The target is a MerR family transcriptional regulator from the Terrabacteria group.

Target sequence: MYSIGQLSKKTNISIRTLRYYDEIGLLKPAKVADSGYRYYSGREIKLLQHIAAMKELGFTLASIKKMLSSGEETSETNWGAYLDFELATVAEERRRLDEMEKLLQITRHAFEMKGDVESEDIFLFIRSLSDPSEGRETFLTQHFTDNEIRIIKSLPDLSADDPRNMAWAKLIREVKEHLHEPPSSAVSQKLAARIVEISMDWFQQDEQLIEKYWSLIRPEEGKEAKVYGMEADVMDYIDRIVDWYLHHLEEGD

Starting nanobody, numbered sequentially along the chain: QVQLVESGGGLVQAGGSLRLSCAASGFNSPFSRMAWFRRAPGKEREFVAYISWTGTFTEYTDSVKGRFTISRDHAKNTVSLQMNSLRPEDTAVYYCAKGYFLSRGRYSYWGQGTRVTVSA

Modelled complex:
Amino acid sequence: MYSIGQLSKKTNISIRTLRYYDEIGLLKPAKVADSGYRYYSGREIKLLQHIAAMKELGFTLASIKKMLSSGEETSETNWGAYLDFELATVAEERRRLDEMEKLLQITRHAFEMKGDVESEDIFLFIRSLSDPSEGRETFLTQHFTDNEIRIIKSLPDLSADDPRNMAWAKLIREVKEHLHEPPSSAVSQKLAARIVEISMDWFQQDEQLIEKYWSLIRPEEGKEAKVYGMEADVMDYIDRIVDWYLHHLEEGD
Amino acid sequence: QVQLVESGGGLVQAGGSLRLSCAASGFNSPFSRMAWFRRAPGKEREFVAYISWTGTFTEYTDSVKGRFTISRDHAKNTVSLQMNSLRPEDTAVYYCAKGYFLSRGRYSYWGQGTRVTVSA
Repeated sequence: MYSIGQLSKKTNISIRTLRYYDEIGLLKPAKVADSGYRYYSGREIKLLQHIAAMKELGFTLASIKKMLSSGEETSETNWGAYLDFELATVAEERRRLDEMEKLLQITRHAFEMKGDVESEDIFLFIRSLSDPSEGRETFLTQHFTDNEIRIIKSLPDLSADDPRNMAWAKLIREVKEHLHEPPSSAVSQKLAARIVEISMDWFQQDEQLIEKYWSLIRPEEGKEAKVYGMEADVMDYIDRIVDWYLHHLEEGD
Repeated sequence: QVQLVESGGGLVQAGGSLRLSCAASGFNSPFSRMAWFRRAPGKEREFVAYISWTGTFTEYTDSVKGRFTISRDHAKNTVSLQMNSLRPEDTAVYYCAKGYFLSRGRYSYWGQGTRVTVSA
């Protein structure tokens, strides 16, 4: 039998920690004297070593308590269950961090595009990440061929760390800063050239698909943008500058 | 698949007017550059009028300039040709055509045509 002080010295665990383990029901003393002194046996030392090993594997005290509270199972079954539980916990944490990273990437690209992000935009992004595929896949199969869908799915995803997303966001910010410029201006024509170059590259030179996609993403009159940052006034300006650019480019034909 | 359908042709007296319309069936976009062509009896198809995506730029063959007006309506996905002061030499089958994104001079989609006859 060891006193709490002797156990603390033997195990290198503080008396405060040993009292906390008793308080939360993780490790109870073998005997409590009439004076209130706690006494521990070799059985409790072995249990502390088991708790320490589980902590080294990344288990929380709450998880360890839960596992030991159901500890009428065999030691072999307990280790299998302990490992499966911790692996599932790690997998869930990884999934949560992945979701957070995707939300941060969308928000970063949105901020670069507009110079600000409202809380309503963030909740819109959360919703878009939680249910992205069912409605989208049906919409794509209704409007596009299989080859067209392959190209559309190769476009940069705003939730990804893709350098094309930052480049696009900066371009759209510059477009928004110049909406009032005449289409013939040097800045408008520089923007038009960049937009045409990016469109031809991203859509793999498929001009009909570019036209089809642009038409589908256009907001209905008085409605919100279907693609973030592509409001009606932005798309109308792009139409004018690209129309001017291509008209004057064709004069060399 | 995009299909173009012309309408509004018919018989008219010299000096009269007609309005041709071209409607797209299938998928079309406001980026579409559109043109009218015509083929007179015994002649090759010739350019008549062109309109850019926004409608900002229009072009006409010299023989129709000042008499014909090309226009578009994005909401209806239609292109129209208003033909005024018609002459017997305007007698032809009129074709609507849709061009590629980057090349105005090449047209990939053609309608079946609508006949216009101008009697003396």

All structures and binding outcomes here are computed predictions, not measurements.

The first step applies T56D+F101A to the starting template. The binder's Thr56, in CDR2, grazes target Asp243, while its Phe101, in CDR3, lies against target Val196, Met200, Glu207, Ile210 and Leu246. Predicted affinity rises sharply, and this variant becomes the template. Ala101 keeps only Leu246, and Asp56 sits near the like-charged Asp243, so local contacts do not explain the gain. Removing the ring may let CDR1 settle, since binder Pro30 gains target Val242 and Asp243, but neither swap is tested alone.

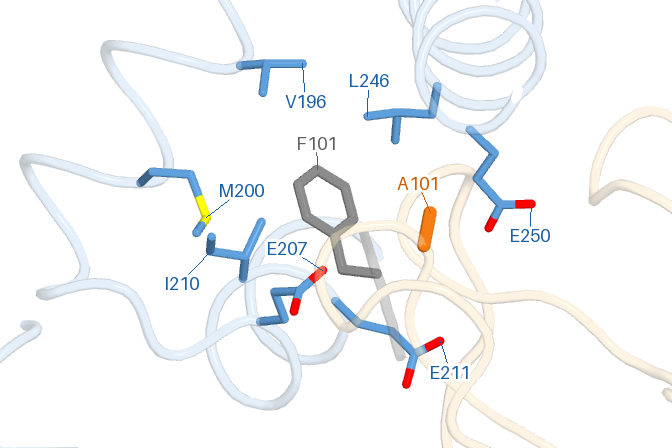
F101A near target Val196, Met200 and Leu246, with the old side chain gray, the new one orange and target residues blue. These views use one predicted model apiece and draw its polar contacts as dashes; only those that persist from model to model count as bonds in the text.

Next comes Y100T+A101I, both in CDR3. Tyr100 rests on target Glu207, Gln208 and Glu211, hydrogen bonding to the last, and Ala101 meets target Leu246. The pair is predicted to be strongly deleterious, so the template stays. Both new residues hydrogen bond to Glu207, but Thr100 gives up Gln208 and Glu211. The lost ring, the bulkier branched residue at 101, or both may be responsible.

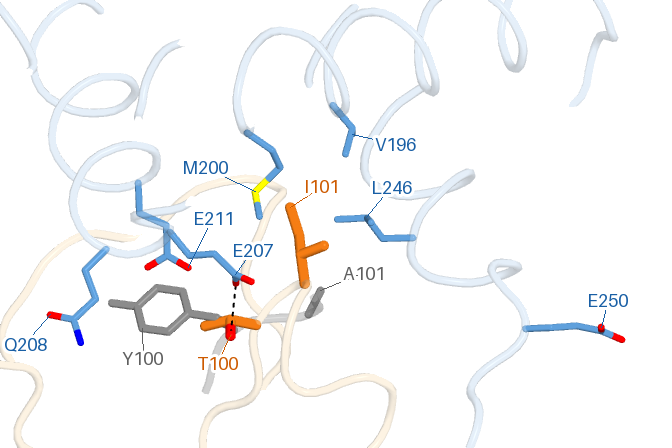
Y100T+A101I with target Glu207, Gln208, Glu211 and Leu246.

N28T+Y100F removes that tyrosine's hydroxyl and changes CDR1's Asn28, which only brushes target Glu211, Ser215 and Arg218. Predicted affinity is about the same, and the template is kept. Thr28 remains peripheral, while Phe100 contacts target Met200 and Glu207. The hydroxyl seems dispensable, perhaps because binder Ser29 picks up a hydrogen bond to Glu211.

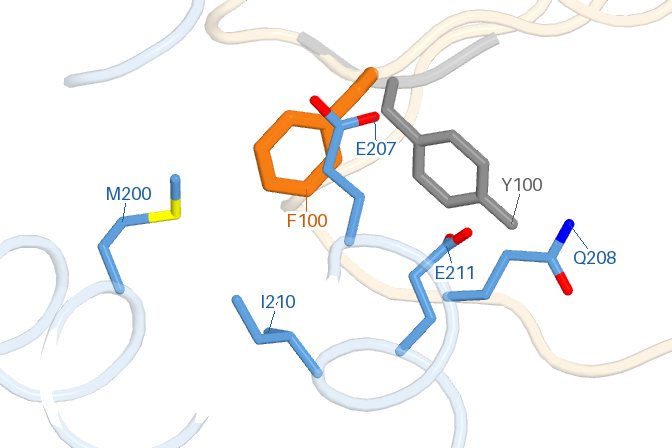
Y100F beside target Met200, Glu207 and Glu211.

In S29T+A101G, the outgoing residues are CDR1's Ser29, against target Glu211, and CDR3's Ala101, against target Leu246. Predicted affinity falls steeply. Thr29 adds a hydrogen bond to Glu211, but Gly101 hardly reaches Leu246, and binder Pro30 loses target Val242 and Asp243. Glycine may loosen CDR3, or threonine's extra methyl may displace CDR1.

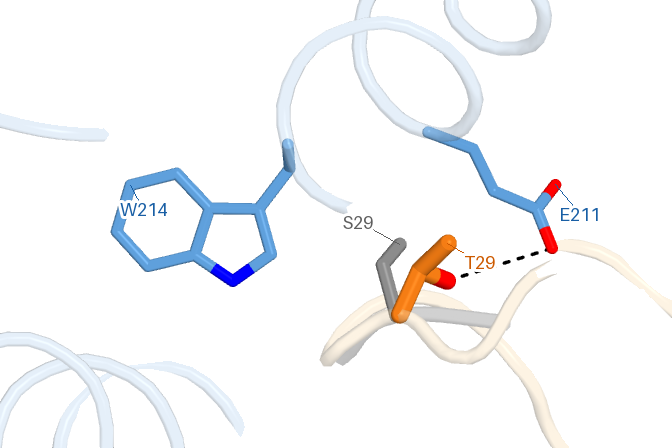
S29T with target Glu211 and Trp214.

F27I+F57Y alters two aromatics. Phe27 in CDR1 covers target Glu211, Lys212, Ser215 and Leu216, and Phe57 in CDR2 covers target Asp243, Trp244, His247 and His248. This step is predicted to be deleterious. Ile27 merely skims Glu211 and Tyr57 loses His248, so reduced packing is the likely cost.

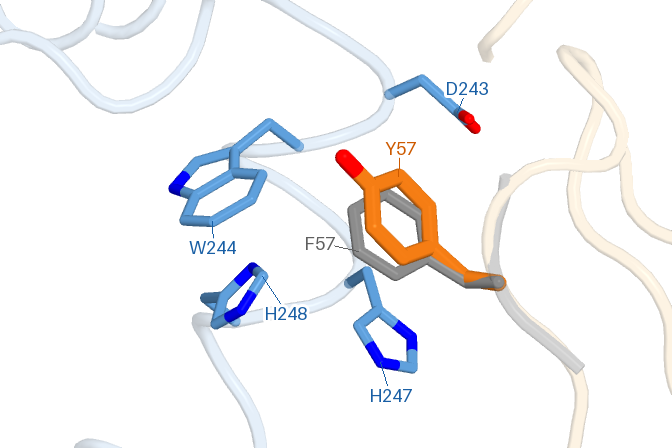
F57Y among target Asp243, Trp244, His247 and His248.

Within CDR1, N28R+F31L replaces the peripheral Asn28 along with Phe31, which nestles among target Val196, Ile210, Val242 and Leu246. Predicted affinity is lower. The binder shifts, with Leu31 meeting target Trp214 and Arg28 just reaching target Ser215. Leucine may be too small to hold the hydrophobic patch, though the arginine could also contribute.

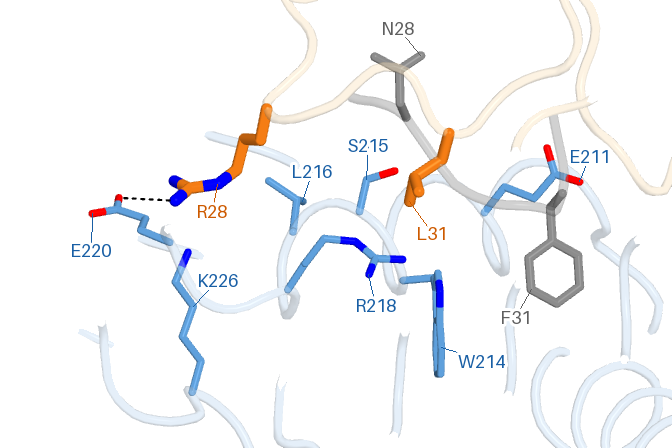
N28R+F31L near target Trp214, Ser215 and Arg218, with the old binder overlaid on the new pose.

N28T+S29F changes Asn28 again, together with its neighbor Ser29, which touches target Glu211. The result is a much lower predicted affinity. Thr28 stays marginal, Phe29 finds no stable partner, and the binder moves, stripping Phe27 of most of its contacts. Since N28T is tolerated alongside Y100F, bulk at 29 is the likelier cause.

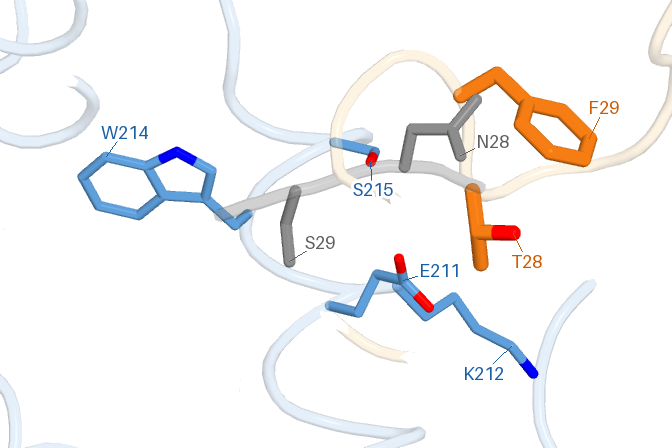
N28T+S29F beside target Glu211, Lys212 and Ser215.

The following step is W53V+Y100W. Trp53 in CDR2 leans on target Arg218 and Asp239 and bonds through its backbone to target Asp243, while Tyr100 holds target Glu207, Gln208 and Glu211. Predicted affinity falls by a wide margin. In a shifted pose, Val53 retains only Asp239, and Trp100 occupies target Ile210, Val242 and Leu246. The larger ring may be competing with binder Phe31 for that patch.

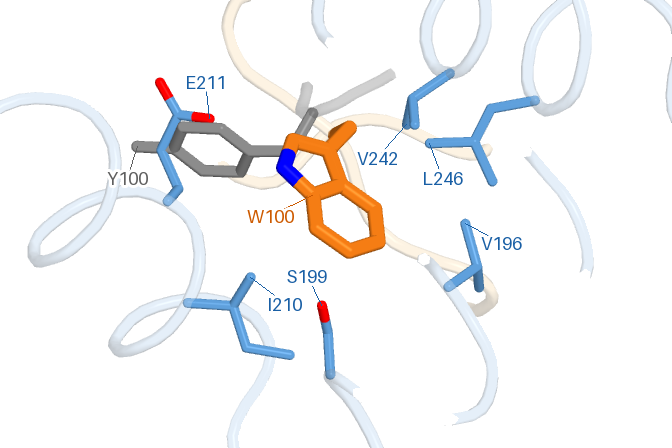
Y100W with target Ile210, Val242 and Leu246, the old binder superimposed on the new pose.

N28L+L102F pairs another swap at the lightly engaged Asn28 with one at CDR3's Leu102, which contacts target Met200, Glu207 and Leu246. It is predicted to be neutral and is not carried forward. Leu28 contributes little contact, while Phe102 adds target Val196 and Leu249. Binder Phe31 loses target Val242, which may offset the extra packing.

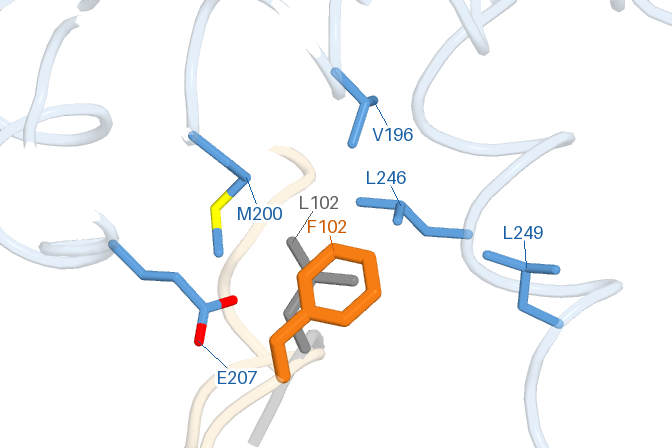
L102F among target Val196, Met200, Leu246 and Leu249.

F27K+L102R puts positive charges in place of Phe27, which lies along the target helix bearing Lys212 and Leu216, and Leu102, which reaches target Met200 and Leu246. Predicted affinity falls. Lys27 has no lasting contact, and Arg102 keeps Met200 and target Glu207 but loses Leu246. Despite the acidic residues nearby, these positions appear to suit nonpolar side chains.

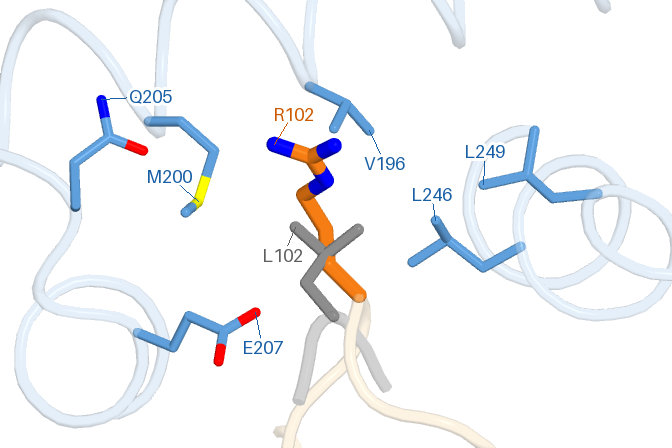
L102R near target Met200, Glu207 and Leu246.

With P30L+E59H, CDR1 gives up Pro30, seated on target Asp239, Val242 and Asp243, and CDR2 gives up Glu59, close to the like-charged target Glu251. The combination is predicted to be deleterious. Leu30 only grazes target Ser215 and Arg218, and His59 engages nothing consistently. Losing proline's compact, rigid fit probably outweighs any relief of repulsion.

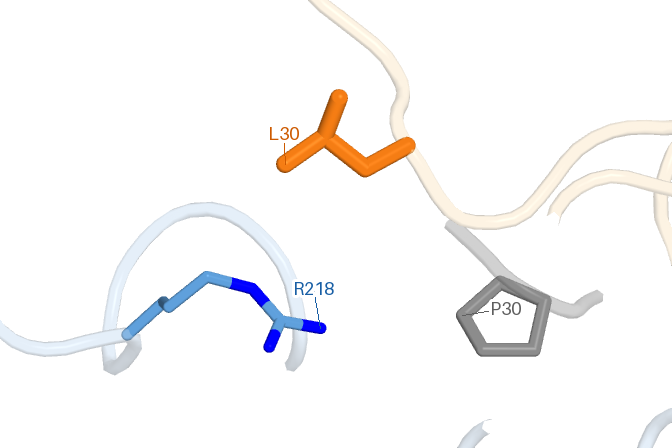
P30L and target Arg218, with the old binder laid over the new pose.

P30Y+Y100L replaces the same proline and takes Tyr100 away from target Glu207, Gln208 and Glu211. Predicted affinity is lower than the template's. The binder repositions, leaving Tyr30 faintly touching target Arg218 and Leu100 without Glu211. This fits a need for compactness at 30, although either swap could matter.

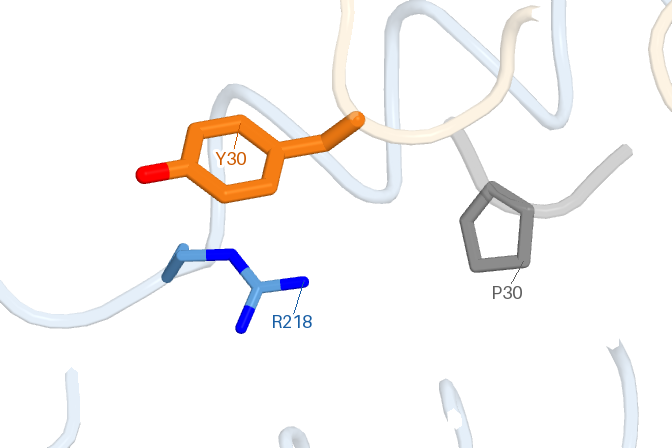
P30Y and target Arg218, with the old binder aligned to the new pose.

R33H+Y100R involves CDR1's Arg33, salt bridged to target Glu250, and Tyr100, hydrogen bonded to target Glu211. Here predicted affinity falls. His33 loses steady contact, and Arg100 rests on target Glu207 alone. The shorter, mostly uncharged histidine presumably cannot maintain the bridge, and the new arginine forms no replacement.

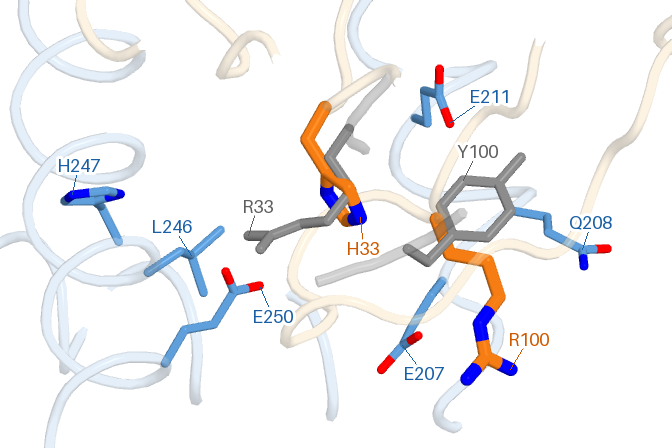
R33H+Y100R with target Glu207, Glu211 and Glu250.

N28T+L102F combines swaps from separate earlier steps, at the peripheral Asn28 and at Leu102, which sits on target Met200, Glu207 and Leu246. Together they are predicted to be strongly deleterious. The pose changes, Thr28 disengages, and Phe102 moves to target Ile210, Trp214, Ile238 and Val242. The ring may be intruding on binder Phe31's site, but the contacts do not show why it does so only here. Swaps from neutral pairs need not stay neutral when recombined.

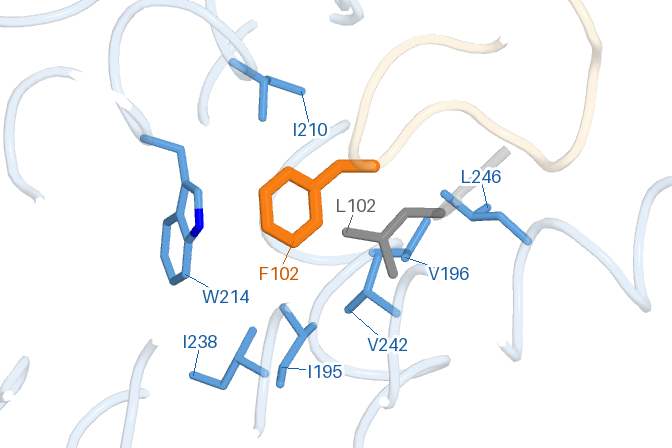
L102F near target Ile210, Trp214, Ile238 and Val242, with the old binder overlaid on the new pose.

S32T+F57Y adds a methyl to CDR1's Ser32, which hydrogen bonds to target Glu211, and a hydroxyl to Phe57, which lies over target Asp243, Trp244, His247 and His248. Predicted affinity comes out lower. Thr32 touches Glu211 without the bond, and Tyr57 again loses His248. Either loss could account for the decline.

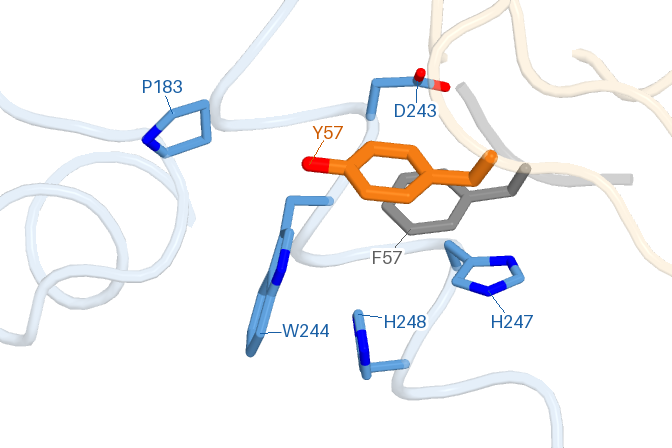
F57Y beside target Trp244, His247 and His248.

S52Y+W53Y changes adjacent CDR2 residues. Ser52 hydrogen bonds to target Asp243, and Trp53 lies against target Arg218 and Asp239. The pair is predicted to be beneficial and joins the template. Tyr52 spreads over target Asp243, Leu246 and His247 and hydrogen bonds to target Glu250. Tyr53 bonds to Arg218 while preserving the Asp239 contact and a backbone bond to Asp243. Tyrosine's ring and hydroxyl plausibly suit this mixed surface, though the credit cannot be divided between the swaps.

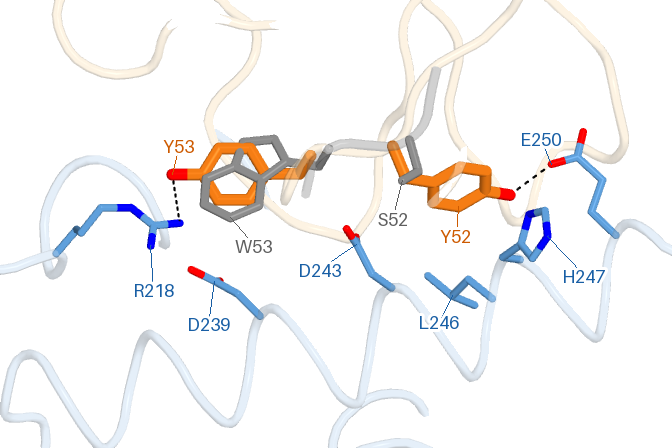
S52Y+W53Y with target Arg218, Asp243, His247 and Glu250.

The best design overall carries S52Y+W53Y+T56D+F101A. Its predicted affinity is far higher than the starting nanobody's, and its interface is modeled with moderate confidence.

Final sequence: QVQLVESGGGLVQAGGSLRLSCAASGFNSPFSRMAWFRRAPGKEREFVAYIYYTGDFTEYTDSVKGRFTISRDHAKNTVSLQMNSLRPEDTAVYYCAKGYALSRGRYSYWGQGTRVTVSA

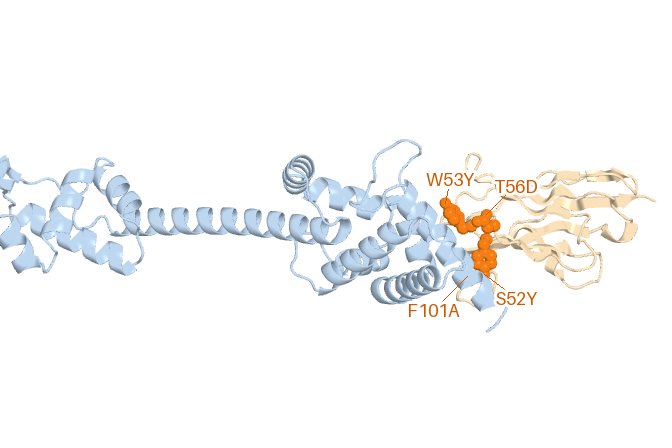
The final complex, with the target pale blue, the binder pale orange and side chains that differ from the start as orange spheres.

The predictions favor a binder that covers the target's hydrophobic helical patch and bonds to the charged residues around it. Binder Phe31 supplies a ring for target Val196, Ile210, Trp214 and Val242, supported by compact Pro30, small Ala101 and nonpolar Leu102. Binder Ser29, Ser32 and Lys98 engage target Glu211, with tyrosine or phenylalanine suitable nearby at 100, and binder Arg33 pairs with target Glu250. In CDR2, the preferred set is tyrosines at 52 and 53, Thr54 bonded to target Asp243, and Phe57 against target Trp244 and His247.

Because the swaps come in pairs, the cautions are inferences. The predictions disfavor enlarging binder positions 29, 30 or 32, removing the rings at 27 or 31, replacing Arg33, and using tyrosine at 57 or arginine at 102. They also argue against tryptophan or nonaromatic residues at 100, and against glycine or bulky residues at 101. Extra contacts are not enough on their own, since every step that shifts the binder's pose has lower predicted affinity.